Notes on a Nanobody Against a Secreted Legionella Endonuclease

The target is a secreted endonuclease from the bacterium Legionella; the chain modelled here may be one domain of it. The binder is a nanobody, a single antibody domain that grips mainly through three loops, CDR1, CDR2 and CDR3. Structures and outcomes alike in these notes are computed, and nothing has been measured at the bench. Residues are numbered sequentially along each chain as shown.

Target sequence: MLRFVVMAWAMFMLNSCAAHDERYYRLNPPELIDVMKACPEKQPRHLSCDELKPVFAEVSQMAYQLQINPQRFGSRILSLQEELGKQQALLEQNPNQPQLAADIEKKQQQLAELLAIVRWLEAPEG
Starting design: QVQLVESGGGLVQAEGSLRLSCLVSGDILSSYAMGWYRQAPGKQREFVARIGFFGGKDYADSVRGRFTISKDNSKKTLYLQMGSLQPEDTAVYYCRLRTMDSYWGQGTQVTVSS

Predicted complex (target, then binder):
């Protein structure tokens, strides 16, 4: 179940964008790592190496946290899923709640990023 | 530095069983996403089985139901229990540990005679 959420996000992003922005790299850690390995000798076309450094640091920290305490990392995922379920039910009852919709979108992004780390480090071949 | 040492390979008759072990050495993280891969002569290395950070197990279709992956975190050892072995299971079996880098063992030969 967790694996398919990441796949759906990745396929959607690939269909809609030719340029790779910061959000793309957060959801595609293998590609981010490859780009950063070529820095600074090769600059990416749409973002500089300097612009990607903080993204790389955050992705690296999430990867580290998964590896040192997978139970805590898993609890963060489950908590986000639970909170999202409650918020989505509230929005369904009253759809005209722009602040709630924004909070849902932010949590969906956070969840997708955590799941992308798990998929990356569990992938059969990187 | 992390090192992976596979053991337990050998020659076995068809329909036989083997248990592979992969010892993880080095002072590193409390848990790992790990897996088994194999490479037969003249073929590309292929996925066999993996165990994730949360205990989920996944298998290649060719081994599902015959092989069982497990790990013992206290012994820092990954296992592959192989049953109902067939000649097409003959390969060098590799243990893999995934961090931001990939770590591979040197491999252990499994040969299944008909």
């Amino acid at each position: 179940m967790l694996r398919f959420v990441v796949m759906a996000w990745a396929m959607f992003m690939l269909n809609s964008c030719a340029a790779h922005d910061e959000r793309y790299y957060r959801l595609n850690p293998p590609e981010l790592i490859d780009v950063m390995k070529a820095c600074p000798e090769k600059q990416p076309r749409h973002l500089s190496c300097d612009e990607l450094k903080p993204v790389f640091a955050e992705v690296s920290q999430m990867a580290y946290q998964l590896q040192i305490n997978p139970q805590r990392f898993g609890s963060r995922i489950l908590s986000l899923q639970e909170e999202l379920g409650k918020q989505q039910a509230l929005l369904e009852q009253n759809p005209n709640q722009p602040q709630l919709a924004a909070d849902i979108e932010k949590k969906q992004q956070q969840l997708a990023e955590l799941l992308a780390i798990v998929r990356w480090l569990e992938a059969p071949e990187g | 530095q992390v090192q992976l040492v596979e053991s337990g390979g050998g020659l076995v008759q068809a329909e036989g069983s083997l248990r592979l072990s992969c010892l993880v050495s080095g002072d590193i993280l409390s848990s790992y996403a790990m897996g088994w891969y194999r490479q037969a002569p003249g073929k590309q290395r292929e996925f066999v089985a993996r165990i994730g950070f949360f205990g989920g197990k996944d298998y290649a279709d060719s081994v599902r139901g015959r092989f069982t992956i497990s790990k013992d975190n206290s012994k820092k050892t990954l296992y592959l229990q192989m049953g109902s072995l067939q000649p097409e299971d003959t390969a060098v079996y590799y243990c893999r540990l995934r961090t931001m880098d990939s770590y591979w063992g040197q491999g252990t030969q499994v040969t299944v005679s008909s």

In its predicted pose, the starting design sits on a largely helical, greasy face of the target and reaches a loop near the target's C-terminal end. From CDR1, the binder's Leu29 packs against target Tyr64, Gln67 and Ile68. From CDR2, Phe53 and Phe54 cover a patch that includes target Leu66 and Pro70. From CDR3, Met100 packs among target Phe56, Ser60, Ala63 and Trp120, while the Arg96 side chain hydrogen-bonds to the backbone of target Ala123 and Pro124.

Each variant below changes the incumbent, meaning the best design so far. A variant predicted to bind better becomes the new incumbent; otherwise its mutations are dropped.

1. The first variant has threonine in place of Ser31 and leucine in place of Phe53. Together, these mutations are expected to weaken binding severely, so the incumbent stays. In the incumbent, Ser31 (CDR1) rests on target Pro70. Phe53 (CDR2) packs on target Leu66, Gln67, Pro70, Leu121 and Glu122, and its backbone hydrogen-bonds to Glu122. The variant's modelled pose is too uncertain to show what replaces these contacts. Leucine's lack of an aromatic ring may matter, but the pair leaves the blame unassigned.

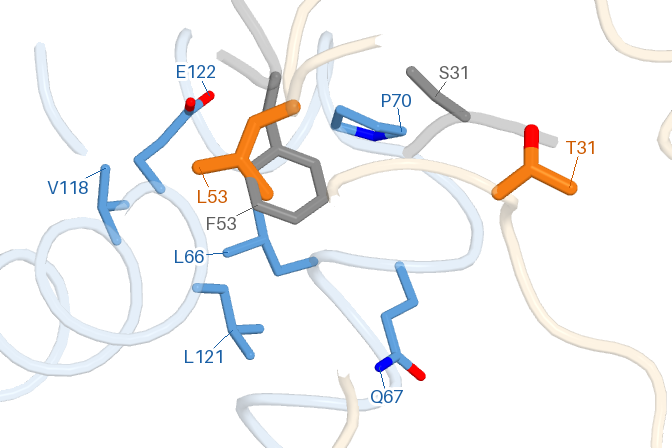
Close-up of leucine in place of Phe53 and threonine in place of Ser31, with old side chains gray, new ones orange and target residues, including Gln67, Pro70 and Glu122, blue. In every panel, a dashed line is a polar contact in that particular model; the discussion ignores those that don't recur across predictions.

2. The next variant has lysine in place of Ala33 and leucine in place of Phe54. Versus the incumbent, it is probably much the weaker binder, and it is set aside. Ala33 (CDR1) packs on target Glu122; Phe54 (CDR2) packs on target Leu66, Pro70, Gly74 and Val118. No reliable pose emerges for the variant. Leucine offers less flat surface than phenylalanine, a possible factor, though lysine could equally be at fault.

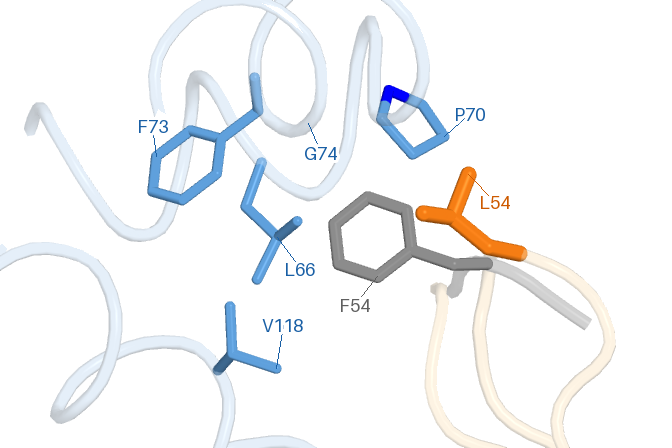
Close-up of leucine in place of Phe54, the variant laid onto the earlier design's pose, with target Leu66, Pro70, Phe73, Gly74 and Val118.

3. Here glutamate stands in place of Asp58 and glycine in place of Arg98. Benchmarked against the incumbent, this variant is predicted to rank far lower for binding, and the incumbent holds. Asp58 (CDR2) has no steady contact with the target, whereas Arg98 (CDR3) packs on target Leu121. Glycine has no side chain with which to do that, which may contribute. The variant's own placement is unclear, so its contacts cannot be compared.

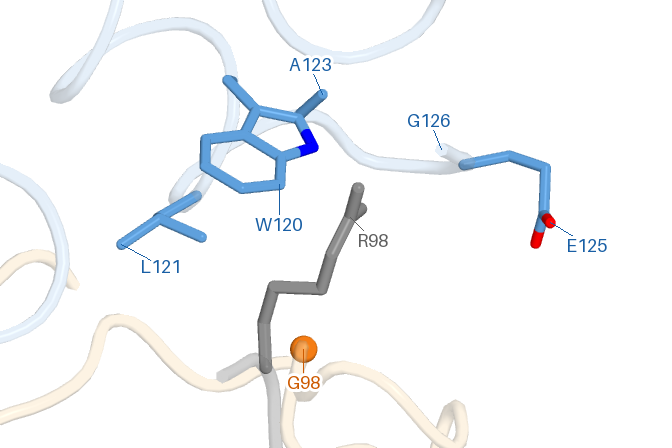
Close-up of glycine in place of Arg98, the variant laid onto the earlier design's pose, with target Trp120, Leu121, Ala123, Glu125 and Gly126.

4. This variant has glutamine in place of Ser31 and asparagine in place of Arg98. Carrying both mutations, the binder is predicted to bind far worse than the incumbent, which is kept. The starting contacts are Ser31 on target Pro70 and Arg98 on target Leu121. Asparagine is shorter than arginine and uncharged, so it may not fill the same role. With no dependable pose and two changes at once, that remains a guess.

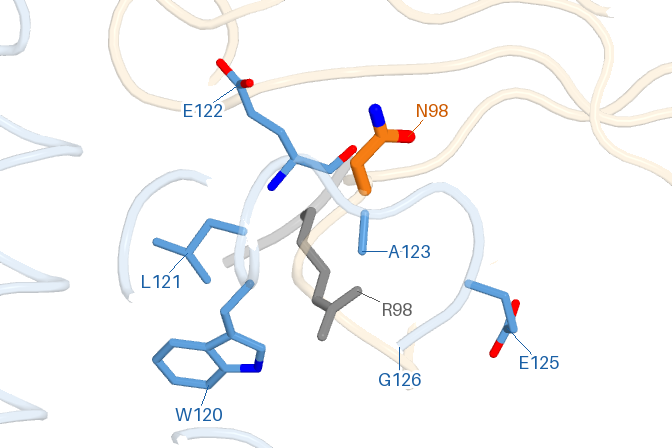
Close-up of asparagine in place of Arg98, the variant laid onto the earlier design's pose, with target Trp120, Leu121, Glu122, Ala123, Glu125 and Gly126.

5. Now tryptophan goes in place of Phe54 and threonine in place of Ser102. Adding this pair should make binding tighter, and the variant becomes the new incumbent with both mutations. Trp54 keeps Phe54's packing on target Leu66, Pro70, Gly74 and Val118, and adds target Phe73. Its side chain also hydrogen-bonds to the backbone of Pro70. In CDR3, Ser102 has no steady target contact, while Thr102 hydrogen-bonds with target Glu125. Tryptophan's larger aromatic surface plausibly helps, but the two mutations are not separated.

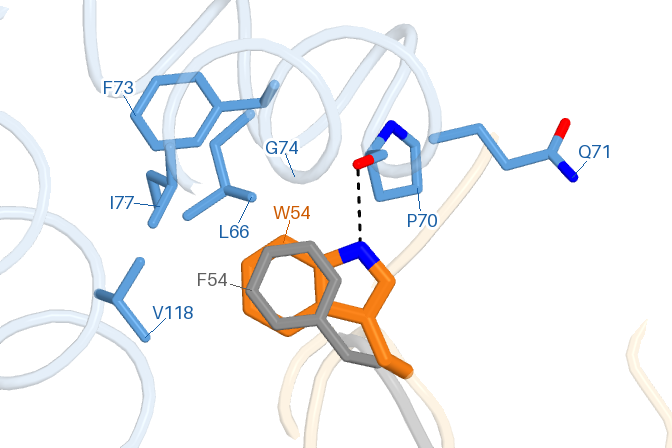
Close-up of tryptophan in place of Phe54, with target Leu66, Pro70, Gln71, Phe73, Gly74, Ile77 and Val118.

6. This variant has threonine in place of Arg96 and asparagine in place of Thr99, both in CDR3. The combination appears detrimental to binding in the model, and the incumbent stays. Arg96's side chain hydrogen-bonds to the backbone of target Ala123; Thr96 makes no steady target contact. Thr99 packs on target Gln67, whereas Asn99 only grazes Gln67 and Leu121. The lost contacts fit the predicted drop, but do not say which mutation costs more.

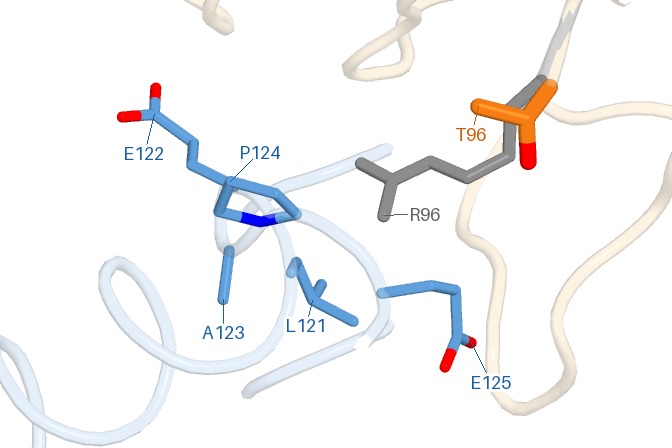
Close-up of threonine in place of Arg96, with target Leu121, Glu122, Ala123, Pro124 and Glu125.

7. Asparagine in place of Leu29 now joins threonine in place of Arg96. The pair is expected to weaken binding greatly, and neither mutation is carried forward. In the incumbent, Leu29 (CDR1) packs on target Tyr64 and Gln67, and Arg96 holds the backbone of Ala123. Asparagine is polar and would be a poorer greasy contact than leucine, which may be part of the problem. The variant's pose is not firm enough to check.

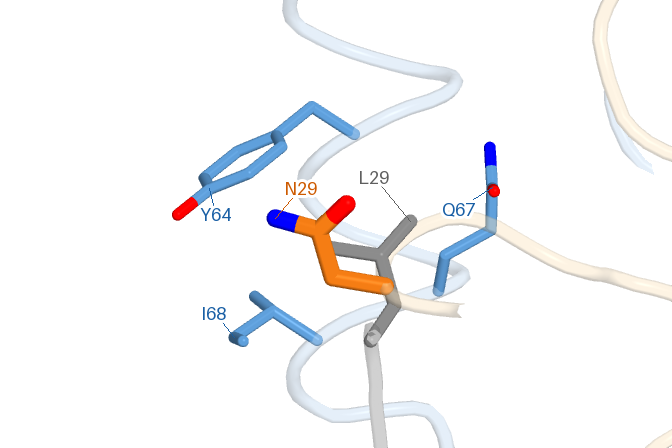
Close-up of asparagine in place of Leu29, the variant laid onto the earlier design's pose, with target Tyr64, Gln67 and Ile68.

8. Aspartate takes the place of Ser30, and phenylalanine the place of Trp54. Versus the incumbent, this variant is probably the weaker binder, and tryptophan stays at 54. Ser30's side chain hydrogen-bonds to the backbone of target Gln67 and Ile68; Asp30 has no steady target contact. Phe54 loses the contact with target Phe73 and the hydrogen bond to Pro70. Ser31 also loses a backbone-to-backbone hydrogen bond with Gln67. Small gains, Phe53 on Pro70 and Arg96 on Pro124, apparently do not compensate.

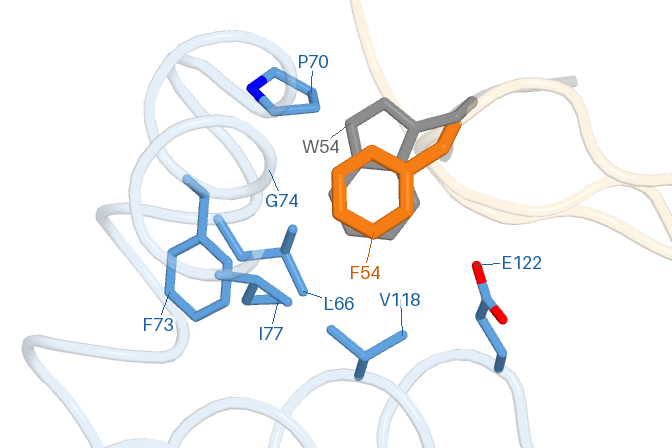
Close-up of phenylalanine in place of Trp54, with target Leu66, Pro70, Phe73, Gly74, Ile77, Val118 and Glu122.

9. Glycine replaces Ser31, and isoleucine replaces Thr99. Benchmarked against the incumbent, the variant is predicted to rank far lower for binding, so it is dropped. Gly31 keeps the backbone hydrogen bond with target Gln67 but loses the packing on Pro70. Ile99 still packs on Gln67 and adds a hydrogen bond to it from its own backbone. Phe53 no longer packs on Gln67. These modest changes do not fully explain so large a predicted loss.

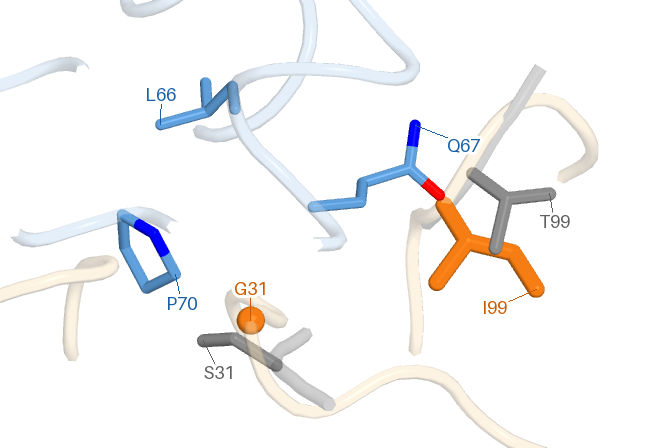
Close-up of glycine in place of Ser31 and isoleucine in place of Thr99, with target Leu66, Gln67 and Pro70.

10. Histidine goes in place of Ser30 and arginine in place of Gly52. Carrying these mutations, the binder is predicted to bind far worse than the incumbent, which remains. Ser30 hydrogen-bonds through its side chain to the backbone of target Gln67 and Ile68; Gly52 (CDR2) makes only slight contact with target Glu122. Arginine's opposite charge could suit Glu122, but its bulk in place of glycine may disturb the fit. The variant's pose is unresolved.

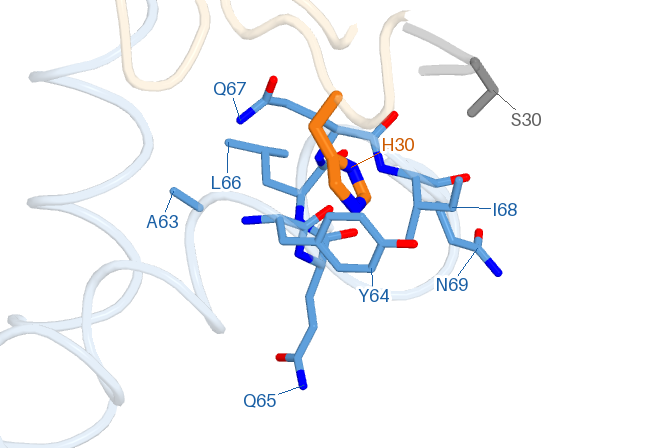
Close-up of histidine in place of Ser30, the variant laid onto the earlier design's pose, with target residues including Tyr64, Gln67 and Ile68.

11. This variant has glutamine in place of Leu29 and tyrosine in place of Ser31. Adding them should make binding much weaker, and the incumbent is unchanged. Leu29 packs on target Tyr64 and Gln67, while Ser31 packs on Pro70 and shares a backbone hydrogen bond with Gln67. Glutamine is more polar than leucine, and tyrosine far larger than serine; either could upset this region. The model gives no trustworthy new arrangement to decide between them.

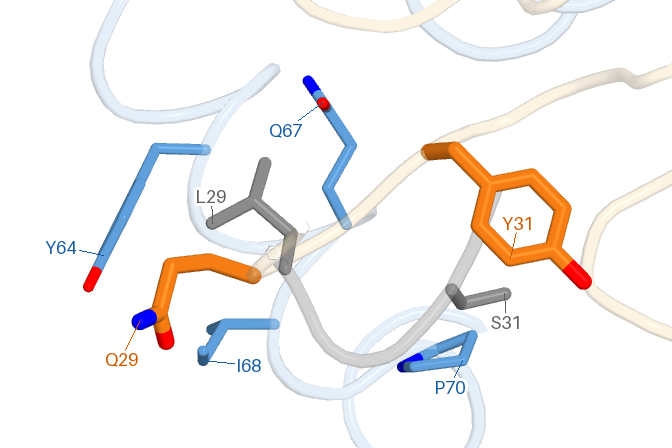
Close-up of glutamine in place of Leu29 and tyrosine in place of Ser31, the variant laid onto the earlier design's pose, with target Tyr64, Gln67, Ile68 and Pro70.

12. Histidine replaces Phe53 and asparagine replaces Trp54. In the model this double mutation appears strongly detrimental to binding, and the incumbent keeps both aromatics. Phe53 packs on target Leu66, Gln67, Leu121 and Glu122; Trp54 covers Leu66, Pro70, Phe73, Gly74 and Val118. Both replacements are smaller and more polar, which probably suits this greasy patch less well. The new pose is too doubtful to read, and the two effects stay tangled.

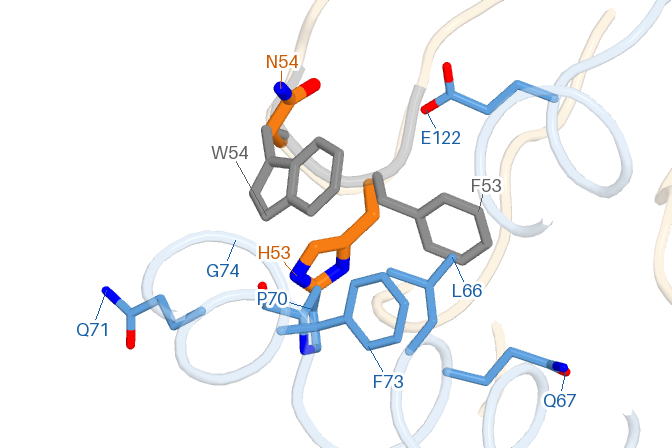
Close-up of asparagine in place of Trp54 and histidine in place of Phe53, the variant laid onto the earlier design's pose, with target residues including Leu66, Pro70 and Phe73.

13. Leucine goes in place of Ser30 and asparagine in place of Thr99. The pair is expected to improve binding, and both mutations enter the new incumbent. Ser30's side-chain hydrogen bonds are replaced by Leu30 packing on target Tyr64, Gln67 and Ile68. Neighboring Leu29 gives up its packing on Tyr64 and Gln67, while Phe53 gains Pro70. Asn99 only lightly touches Gln67, Trp120 and Leu121. Leu30's greasy contact is the likelier source of the gain, though this is not isolated.

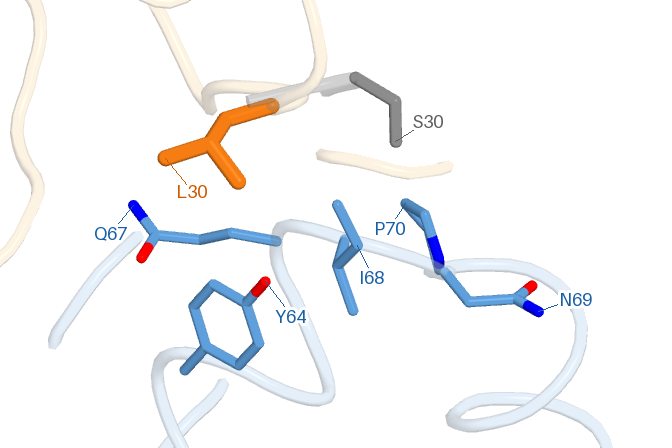
Close-up of leucine in place of Ser30, with target Tyr64, Gln67, Ile68, Asn69 and Pro70.

14. Asparagine in place of Leu29 and threonine in place of Arg96 return, now on a background with Leu30 and Asn99. Versus the incumbent, this variant is probably the stronger binder, and both mutations are kept. Leu29 by now only brushes target Gln67 and Ile68, and Asn29 does the same, so little greasy contact is lost there. Thr96 gives up Arg96's contacts with Ala123 and Pro124. Meanwhile Tyr37 gains packing on target Glu125, and Asn99 gains a hydrogen bond to Gln67. Why losing Arg96 is tolerated is not clear from the contacts.

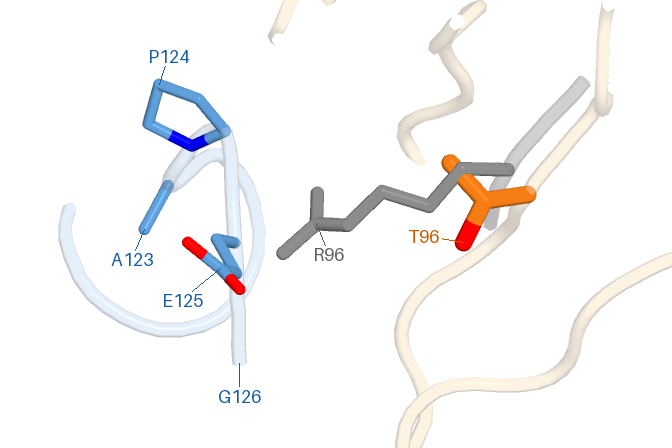
Close-up of threonine in place of Arg96, with target Ala123, Pro124, Glu125 and Gly126.

15. Leucine replaces both Tyr32 and Phe53. Benchmarked against the incumbent, this variant is predicted to rank far lower for binding, and it goes no further. Leu32 (CDR1) packs on target Gln67, which Tyr32 barely reaches. Leu53 retains Leu66, Pro70 and the backbone hydrogen bond to Glu122, but loses packing on Gln67 and Leu121. Ala33 loses Glu122, Asn99 loses its hydrogen bond to Gln67, and Trp54 gains Glu122. Leucine's smaller, non-aromatic side chain at 53 may account for some of the loss.

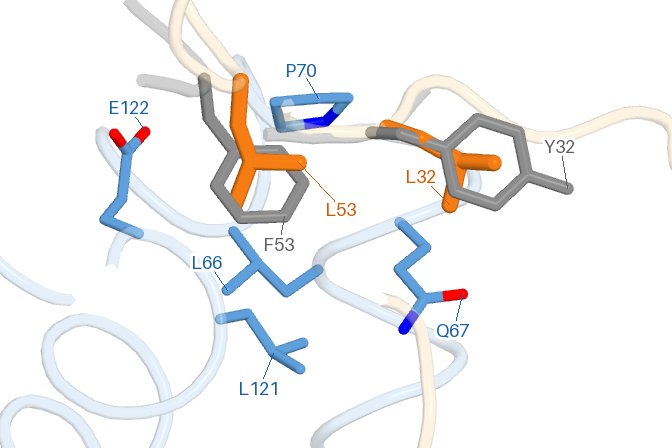
Close-up of leucine in place of Phe53 and of Tyr32, with target Leu66, Gln67, Pro70, Leu121 and Glu122.

16. Glutamate goes in place of Ser31 and glutamine in place of Tyr32. Carrying this pair, the binder is predicted to bind far worse than the incumbent, which stands. Glu31 still packs on target Pro70 but loses the backbone hydrogen bond with Gln67. Gln32's side chain gains a hydrogen bond to the backbone of Gln67. Leu30, however, loses its packing on Tyr64, Gln67 and Ile68, and that lost greasy contact plausibly outweighs the gain.

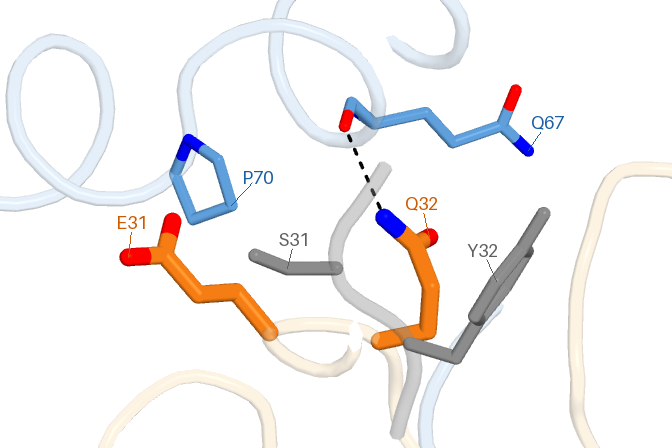
Close-up of glutamate in place of Ser31 and glutamine in place of Tyr32, the old binder laid onto the new pose, with target Gln67 and Pro70.

The best design overall is therefore the variant from paragraph 14. It differs from the start by Asn29, Leu30, Trp54, Thr96, Asn99 and Thr102, and is predicted to bind far better.

Final design: QVQLVESGGGLVQAEGSLRLSCLVSGDINLSYAMGWYRQAPGKQREFVARIGFWGGKDYADSVRGRFTISKDNSKKTLYLQMGSLQPEDTAVYYCTLRNMDTYWGQGTQVTVSS

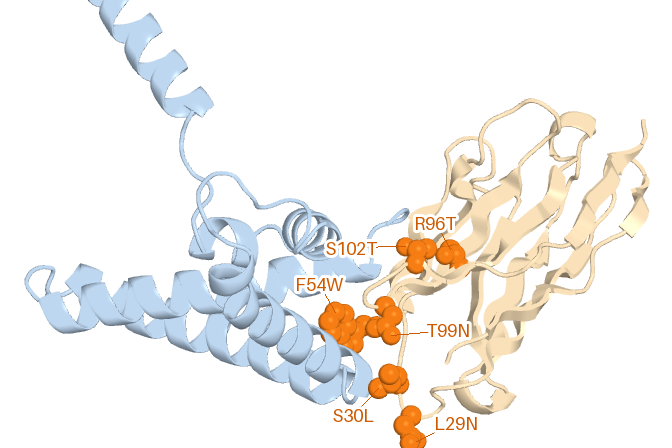
The whole final complex, with the target pale blue, the binder pale orange and the side chains that differ from the start shown as orange spheres.

What does this target want from a binder? The predictions favor broad aromatic side chains in CDR2, where Phe53 and Trp54 cover the greasy patch around target Leu66, Pro70 and Val118. Every smaller replacement tried at either position comes in a variant predicted to be worse than its incumbent, though always alongside another mutation.

In CDR1, the predictions favor a greasy residue at 30, facing target Tyr64 and Ile68, over aspartate or histidine. Position 31 seems best left as serine: threonine, glutamine, glycine, tyrosine and glutamate all appear in much weaker predicted variants, none tested alone. Position 29 depends on its surroundings, since asparagine fares poorly beside Ser30 but is accepted beside Leu30.

In CDR3, keeping Arg98 looks prudent. In the final pose it packs on target Leu121 and its side chain hydrogen-bonds to the backbone of Trp120 and Ala123. Met100, packed on Phe56 and Trp120, and Asp101, in a salt bridge with target Lys37, also support the interface, but neither has been varied. Positions 96 and 99 depend on context: threonine and asparagine there look poor together at first, yet both belong to the final design.

The general advice, then, is to keep the aromatic pair, add greasy contact beside it, avoid small or polar replacements in that patch, and retest a rejected mutation once its neighbors change.